# Editing a nanobody against an ACT domain

The surface covered by this nanobody ran along one face of a helix, through a short loop and onto a β-strand of its target, an ACT domain-containing protein from Alphaproteobacteria. No binder described here was made or assayed, and all structures and binding effects are predictions.

Target sequence: MTAFLGASPVSNYQIVSCFSVSAAVDPSVMPRVMAVFAQLGFVPDKWYSTIDGLDGDKLIIDIQMGGLNGSQAEHLAQSIRQIVQVDTVLTSEKRPLATLAHD

Starting nanobody: EVQLVESGGGLVQPGGSLRLSCAASGYTSSTLMSGWYRQAPGKGREFVAAIIIGDETYYADSVKGRFTISRDNSKNTVYLQMNSLRAEDTAVYYCAAMFFSDDSTAYWGQGTQVTVSS

The predicted pose of the binder on its target:
């Protein structure tokens, strides 16, 4: 297997961490949030960004990355929260449907 | 469809140098992040270096001071200059990139072999 993390995130055993970042519309926010991942050597699987809010005054960044354990995901979220322009970071997890067997 | 093509790998003596290139082919836009990763036989993939939007760079501790990542936006190409190579740098080197779009996803190259041996 020539690639482990971030190259093929689809796995029955892989949890996908999701981060929804709400921040001020400021040109420094995108690089600073990206740097949180880059500093740890992480490449996100998906990155969505858009201007939102009623007045167009919020930058929303939705990030997905598989292969993180709970400690890594929490560390990333807390690091993003330290960015002065970031208002909130919401976290969630997605699980592959094929991983569960019911009685 | 974007493809990343690595080149510049090969066999080199300890203390030598190599320059890896990663060229994007197909339709591309501005780069959000590009990076180099490596995998030695029987080991997990290891981060080497990254360059992000705004041209800030990041390095693994094991390569700081020896390796330099750079980018030529006019060629959609990212480089890794590797100096003072050691046997422990032997690995397959992969490049990765994310490009700006409404639905950005990471792309990975197929890898290039670097072998440091006397």
């Amino acid at each position: 297997m020539t690639a482990f993390l971030g190259a093929s995130p689809v796995s029955n055993y892989q949890i996908v961490s999701c981060f929804s970042v709400s921040a001020a519309v400021d040109p420094s926010v995108m690089p600073r949030v990206m740097a949180v991942f880059a500093q740890l050597g992480f490449v996100p699987d998906k990155w969505y960004s858009t201007i939102d809010g009623l007045d167009g005054d919020k930058l929303i960044i939705d990030i997905q990355m598989g292969g993180l354990n709970g400690s890594q995901a929490e560390h990333l979220a807390q690091s993003i929260r330290q960015i002065v322009q970031v208002d909130t970071v919401l976290t969630s997890e997605k699980r592959p449907l094929a991983t569960l067997a019911h009685d | 469809e974007v493809q990343l093509v690595e080149s510049g790998g090969g066999l080199v003596q300890p203390g030598g140098s190599l320059r890896l290139s990663c060229a994007a082919s197909g339709y591309t836009s501005s780069t959000l992040m590009s990076g180099w990763y490596r995998q030695a036989p029987g080991k997990g993939r290891e981060f080497v270096a990254a360059i992000i939007i705004g041209d800030e760079t990041y390095y693994a501790d094991s390569v700081k001071g020896r390796f330099t990542i750079s980018r030529d936006n006019s060629k959609n190409t990212v480089y890794l200059q590797m100096n003072s190579l050691r046997a422990e740098d032997t690995a397959v080197y992969y490049c990765a990139a994310m490009f700006f779009s409404d639905d950005s996803t990471a792309y990975w190259g197929q890898g290039t072999q670097v072998t440091v041996s006397s």

Residues are numbered sequentially along each chain, not by an antibody scheme. The target's helix presented Met30, Pro31, Met34, Ala35, Ala38 and Gln39, its loop spanned Gly41 to Pro44, and its strand ran from Asp45 to Ser49. The nanobody met them with its three binding loops (CDR1, CDR2 and CDR3) and part of its framework.

Every edit was to the nanobody. Each design was built from and compared with the working design, the best so far, which changed only when a design surpassed it.

## 1. Met33Arg + Ile53Phe + Tyr58Leu

Met33 in CDR1 lay against target Met34, Ala38 and Val43. In CDR2, Ile53 touched target Pro31, and Tyr58 covered Ala35, Ala38 and Gln39. When the three edits were introduced, predicted binding weakened.

The model found no reliable pose, so the new contacts were unknown. Placing charged arginine on a nonpolar patch may have been costly, but any of the edits could have contributed.

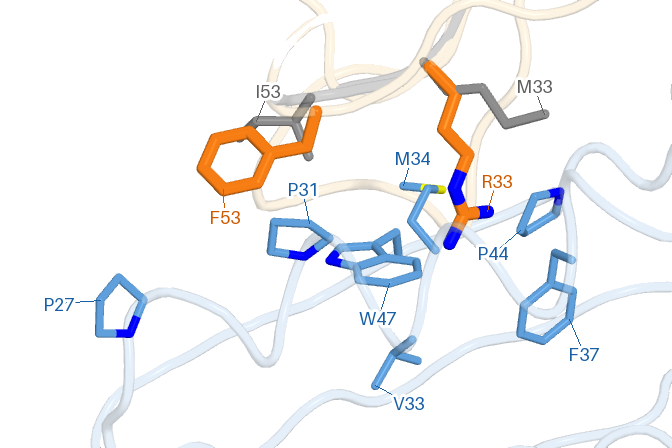
Met33Arg and Ile53Phe overlaid on the earlier pose near target Pro31, Met34 and Trp47, with old side chains gray, new ones orange and target residues blue. In every panel, a dashed line is a polar contact in that particular model; the description keeps to bonds found in a majority of the models.

## 2. Met33Val

This edit changed only the side chain facing target Met34, Ala38 and Val43. The Met33Val form was predicted to grip the target less tightly.

Its placement was uncertain. Valine is hydrophobic but short, and may not have reached across the patch.

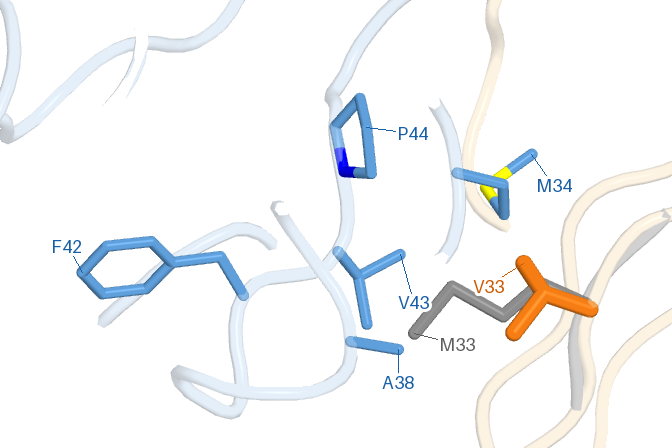
Met33Val overlaid on the earlier pose, with target Met34, Ala38 and Val43.

## 3. Tyr58Arg

Tyr58 rested on the target helix at Ala35, Ala38 and Gln39. Following Tyr58Arg, computed affinity decreased.

No dependable pose emerged. A flat ring can cover the shallow surface left by two alanines, which a flexible, charged chain probably did less well.

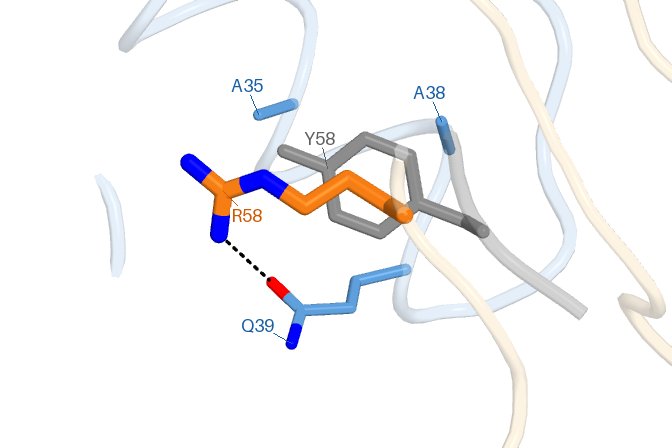
Tyr58Arg beside target Ala35, Ala38 and Gln39.

## 4. Leu32Thr + Thr105Val + Ala106Gly

Leu32 in CDR1 touched target Met34 and Trp47. In CDR3, Thr105 and Ala106 both hydrogen-bonded to the backbone of target Asp45, and Thr105 also leaned on Lys46. Under these edits, predicted affinity went down.

The complex could not be modelled with confidence. Less nonpolar bulk at 32, a missing hydroxyl at 105 and a looser backbone at 106 were all plausible causes.

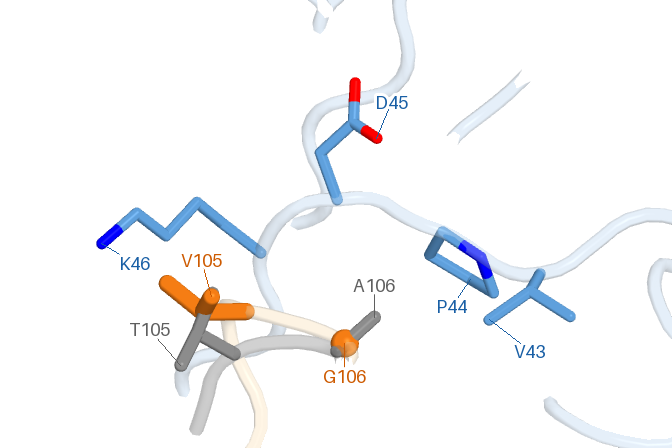
Thr105Val and Ala106Gly overlaid on the earlier pose, with target Val43 to Lys46.

## 5. Met33Ser

Met33, still in place, spanned target Met34, Ala38 and Val43. With serine introduced there, modelled binding weakened.

The pose was again unresolved. Small, polar serine would probably have left the patch poorly covered.

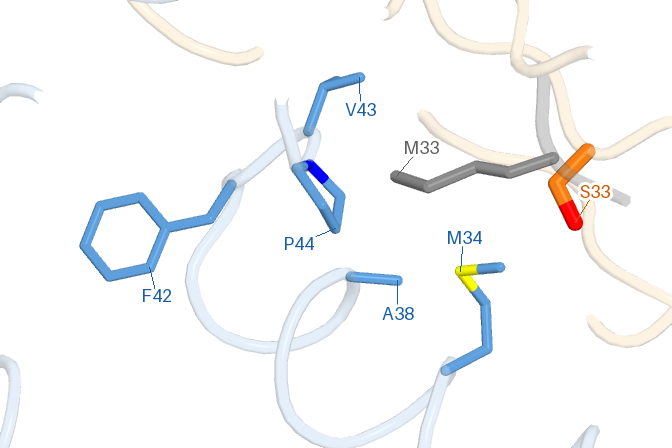
Met33Ser overlaid on the earlier pose, with target Met34, Ala38 and Val43.

## 6. Leu32Tyr + Met33Ile

These CDR1 neighbors shared target Met34, with Leu32 also reaching Trp47 and Met33 reaching Ala38 and Val43. The doubly edited form was expected to hold the target less tightly.

No trustworthy contacts could be read. Tyrosine may have crowded the space by Trp47, although its effect could not be separated from that of isoleucine.

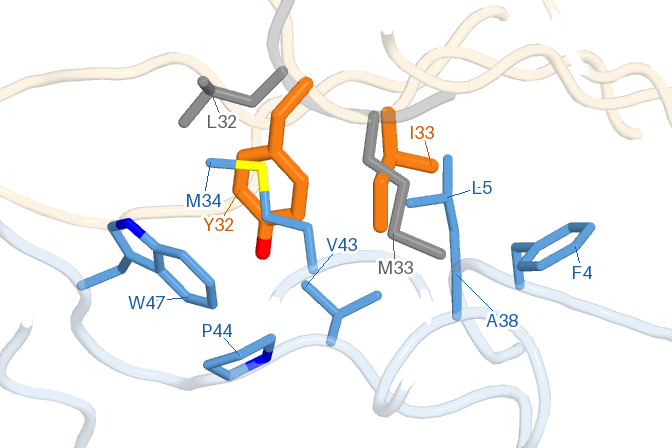
Met33Ile and Leu32Tyr near target Met34, Val43 and Trp47.

## 7. Met33Phe + Met98Arg

Met33 sat between the target's helix and loop, while Met98 in CDR3 lay on target Pro44, Lys46 and Trp47. Following both edits, predicted affinity decreased.

The model did not settle on a pose. Arginine would have brought positive charge close to Lys46, a possible penalty, but neither edit was isolated.

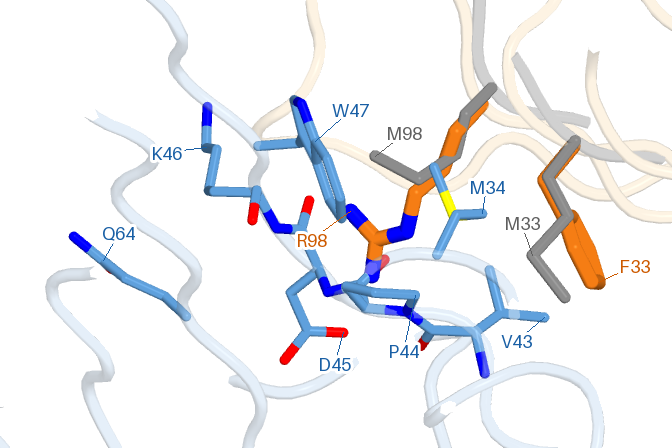
Met98Arg and Met33Phe overlaid on the earlier pose, with target Met34, Pro44, Lys46 and Trp47.

## 8. Met33Ile + Ser101Glu

Met33 contacted target Met34, Ala38 and Val43, whereas Ser101 in CDR3 had no persistent contact. Under this pair, predicted affinity went up sharply, and it became the working design.

Ile33 touched the same three residues, and Glu101 made no lasting contact, so the contacts did not explain the gain. Isoleucine may have fitted more firmly, or glutamate may have acted indirectly. Since Ile33 also appeared in design 6, the tyrosine there looked more suspect.

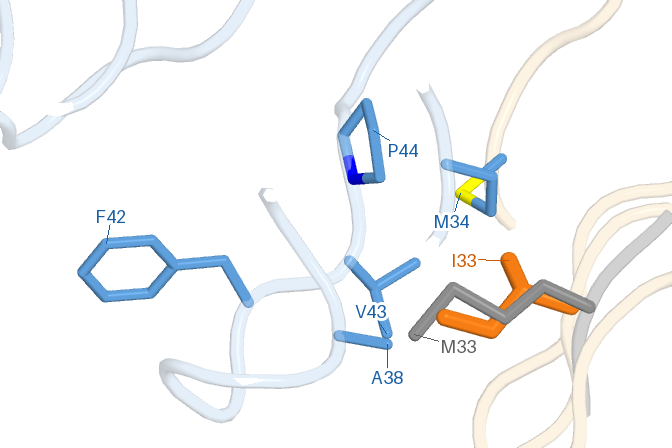
Met33Ile with target Met34, Ala38 and Val43.

## 9. Asp102Leu + Asp103Ala + Thr105Tyr

In the working design, CDR3 residue Asp102 grazed target Tyr48, Asp103 brushed Lys46, Trp47 and Tyr48, and Thr105 bonded to the Asp45 backbone. When these edits were introduced, predicted binding was essentially unchanged, and they were not kept.

Leu102 and Ala103 only skimmed the strand, while Tyr105 traded the hydrogen bond for packing on Lys46. Gains and losses may have cancelled.

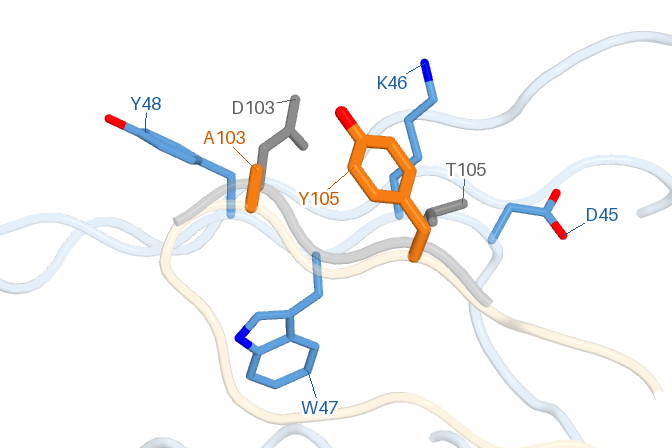
Thr105Tyr and Asp103Ala along target Asp45 to Tyr48.

## 10. Asp102Ser

Asp102 had only a glancing contact with target Tyr48. The Asp102Ser form was predicted to grip far less tightly.

Ser102 grazed Tyr48 in the same way, leaving the large loss unexplained.

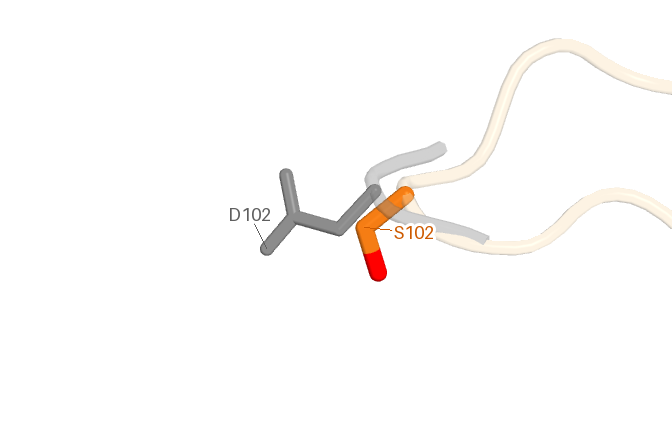
Asp102Ser, with no target residue close enough to be drawn.

## 11. Ile33Phe + Glu56Thr + Asp102Ser

Ile33 covered target Met34, Ala38 and Val43, Glu56 in CDR2 had no stable contact, and Asp102 brushed target Tyr48. Following the three edits, computed affinity increased, and all were carried forward.

Phe33 occupied the same patch, and Thr56 stayed out of steady contact. Ser102 formed a backbone-to-backbone hydrogen bond with target Ser49, and framework Trp108 now touched target Val43. The larger ring and longer strand pairing may both have helped. Asp102Ser had fared badly alone, so its effect apparently depended on the accompanying edits.

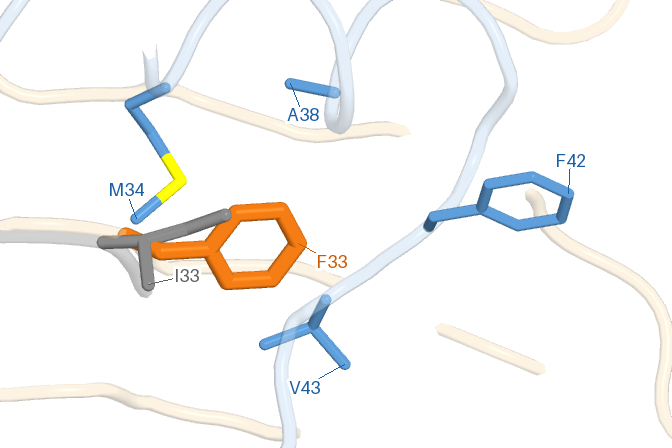
Ile33Phe with target Met34, Ala38 and Val43.

## 12. Ile53Val

Ile53 in CDR2 rested on target Pro31. Under Ile53Val, predicted affinity held steady, and the working design kept isoleucine.

Val53 still reached Pro31, and the nanobody's Leu32 picked up a contact with target Met34. The extra carbon of isoleucine seemed to matter little.

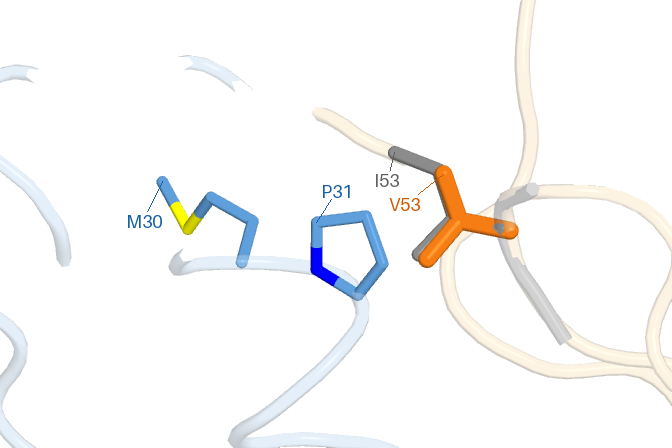
Ile53Val beside target Met30 and Pro31.

## 13. Ser102Trp + Asp103Trp

Ser102 paired with the backbone of target Ser49, and Asp103 lay against Tyr48. With two tryptophans introduced, modelled binding weakened greatly.

Both rings touched Tyr48, and Trp103 also met Lys46, but the bond to Ser49 was gone. Their bulk probably disturbed the strand pairing by more than the added packing could repay.

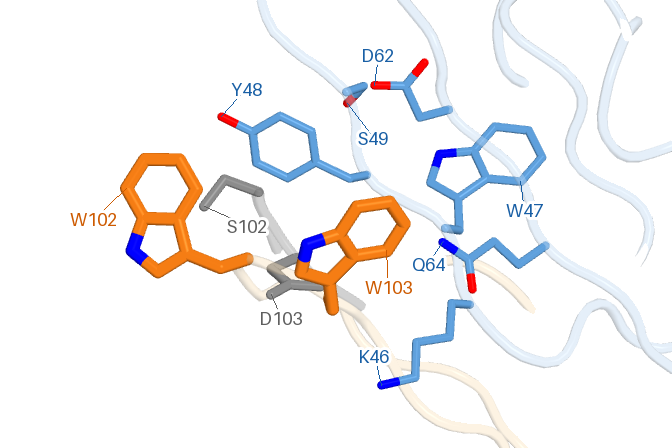
Asp103Trp and Ser102Trp near target Lys46 to Ser49.

## 14. Phe100Leu

Phe100 in CDR3 leaned on Met30 of the target helix. The Phe100Leu form was predicted to grip more tightly and became the working design.

Leu100 kept that contact, and no new one appeared. The smaller hydrophobic side chain may simply have fitted against methionine with less strain.

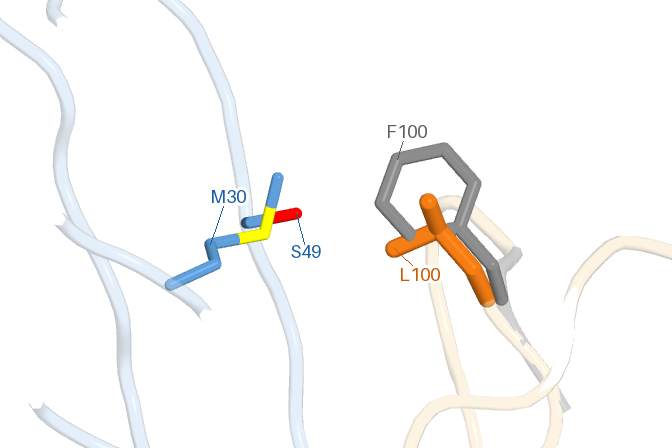
Phe100Leu with target Met30 and Ser49.

## 15. Phe33Tyr + Ser104Ile

Phe33 covered target Met34, Ala38 and Val43. Ser104 in CDR3 lay against target Trp47 and shared a backbone hydrogen bond with it. Following these edits, predicted affinity decreased steeply.

Both new residues retained those contacts, and Leu32 gained one with target Met34, but Thr105 lost its bond to the Asp45 backbone. A hydroxyl on the nonpolar patch or extra bulk along the strand could have been responsible.

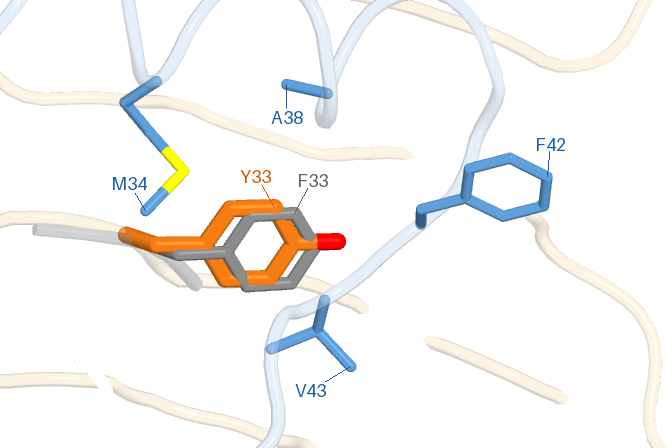
Phe33Tyr with target Met34, Ala38 and Val43.

## 16. Ser104Val

This edit changed only Ser104, the partner of target Trp47. Under Ser104Val, expected affinity went far down.

Val104 preserved the backbone bond and packing, and Leu32 again met target Met34, so the contacts offered no explanation. Valine and isoleucine both branch next to the backbone and lack serine's hydroxyl, suggesting that this position preferred something small or polar.

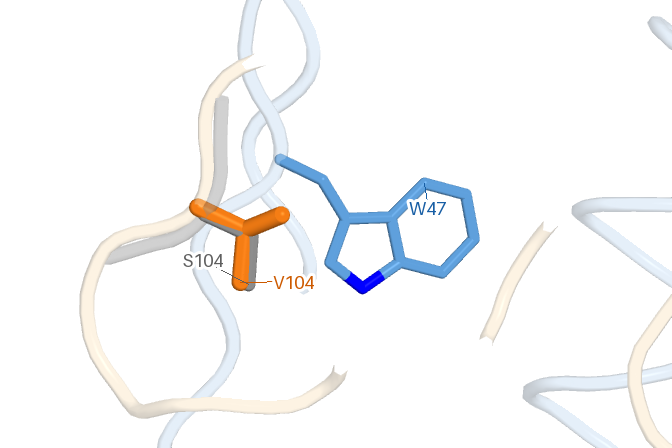
Ser104Val against target Trp47.

## 17. Phe33Met + Thr105Pro

Phe33 sat on target Met34, Ala38 and Val43, and Thr105 bonded to the Asp45 backbone. When both edits were introduced, predicted binding weakened severely.

No convincing pose was found. Proline has neither a hydroxyl nor a backbone NH and may have broken the strand pairing, though the return to methionine could also have cost something.

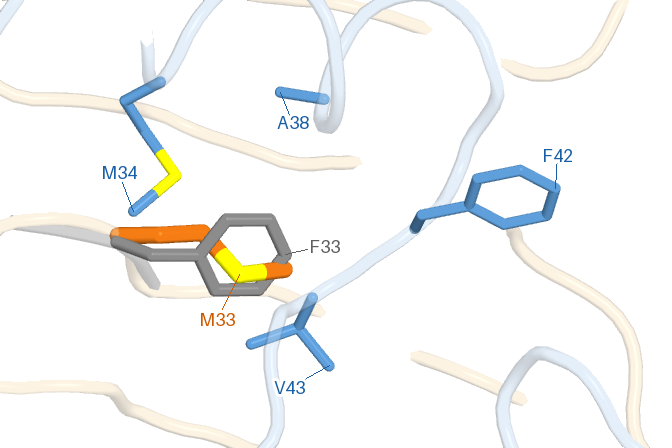
Phe33Met overlaid on the earlier pose, with target Met34, Ala38 and Val43.

## 18. Phe33Thr + Leu100Gln

Phe33 and Leu100 both made nonpolar contacts, the first with target Met34, Ala38 and Val43, the second with Met30. The edited form was computed to grip much less tightly.

Its position on the target was uncertain. Each edit put a polar group against a hydrophobic surface, so either or both may have hurt.

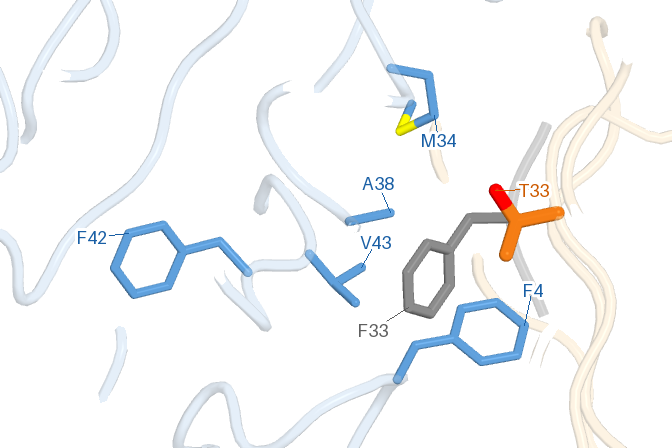
Phe33Thr near target Met34, Ala38 and Val43.

## 19. Phe33Ala + Met98Arg + Leu100Phe

Phe33 occupied the patch around target Ala38, Met98 lay on target Pro44, Lys46 and Trp47, and Leu100 touched Met30. Following these edits, predicted affinity decreased greatly.

There was no reliable pose to inspect. Alanine probably left a gap, arginine again put charge near Lys46, and Phe100 undid an earlier gain. Their shares could not be separated.

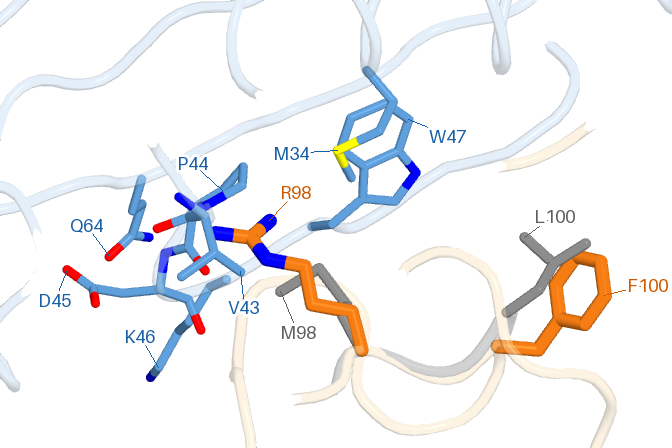
Met98Arg and Leu100Phe overlaid on the earlier pose, with target Pro44, Lys46 and Trp47.

## What the predictions favor on this target

The best overall was design 14, carrying Met33Phe + Glu56Thr + Phe100Leu + Ser101Glu + Asp102Ser. Its interface was modelled with confidence, and its predicted binding was far better than that of the starting nanobody.

Final nanobody: EVQLVESGGGLVQPGGSLRLSCAASGYTSSTLFSGWYRQAPGKGREFVAAIIIGDTTYYADSVKGRFTISRDNSKNTVYLQMNSLRAEDTAVYYCAAMFLESDSTAYWGQGTQVTVSS

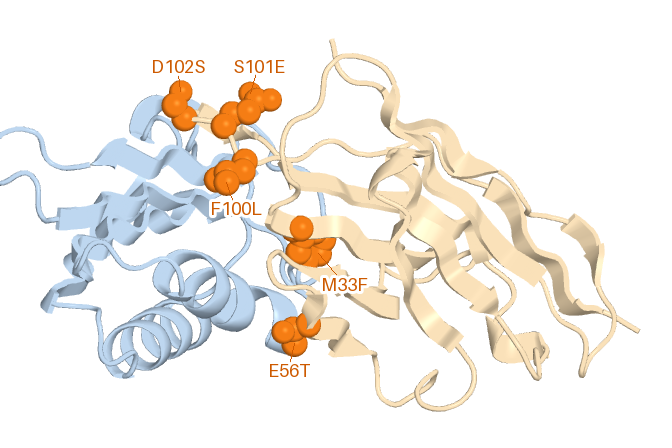
The final complex, with the target pale blue, the nanobody pale orange and side chains that differ from the start as orange spheres.

On the helix and loop, the predictions favored well-fitted hydrophobic side chains. Nanobody position 33, facing target Met34, Ala38 and Val43, did best with isoleucine or phenylalanine, though only alongside other edits. Leucine surpassed phenylalanine at 100 against target Met30, position 53 accepted isoleucine or valine against Pro31, and tyrosine was preferred to arginine at 58. Leu32 and Met98, both on target Trp47, were never replaced with benefit. Tyr37, Phe47, Ile52 and Trp108 of the nanobody also made contact but were never varied.

On the strand, the predictions favored backbone pairing, from nanobody Ser102, Ser104 and Ala106 to target Ser49, Trp47 and Asp45, supported by Thr105. Ser102 was favorable only together with Phe33 and Thr56.

The clearest things to avoid were short side chains at 33 and branched hydrophobic ones at 104. On weaker evidence from combined edits, the predictions also disfavored arginine at 33 or 98, glutamine at 100, paired tryptophans at 102 and 103, and proline at 105.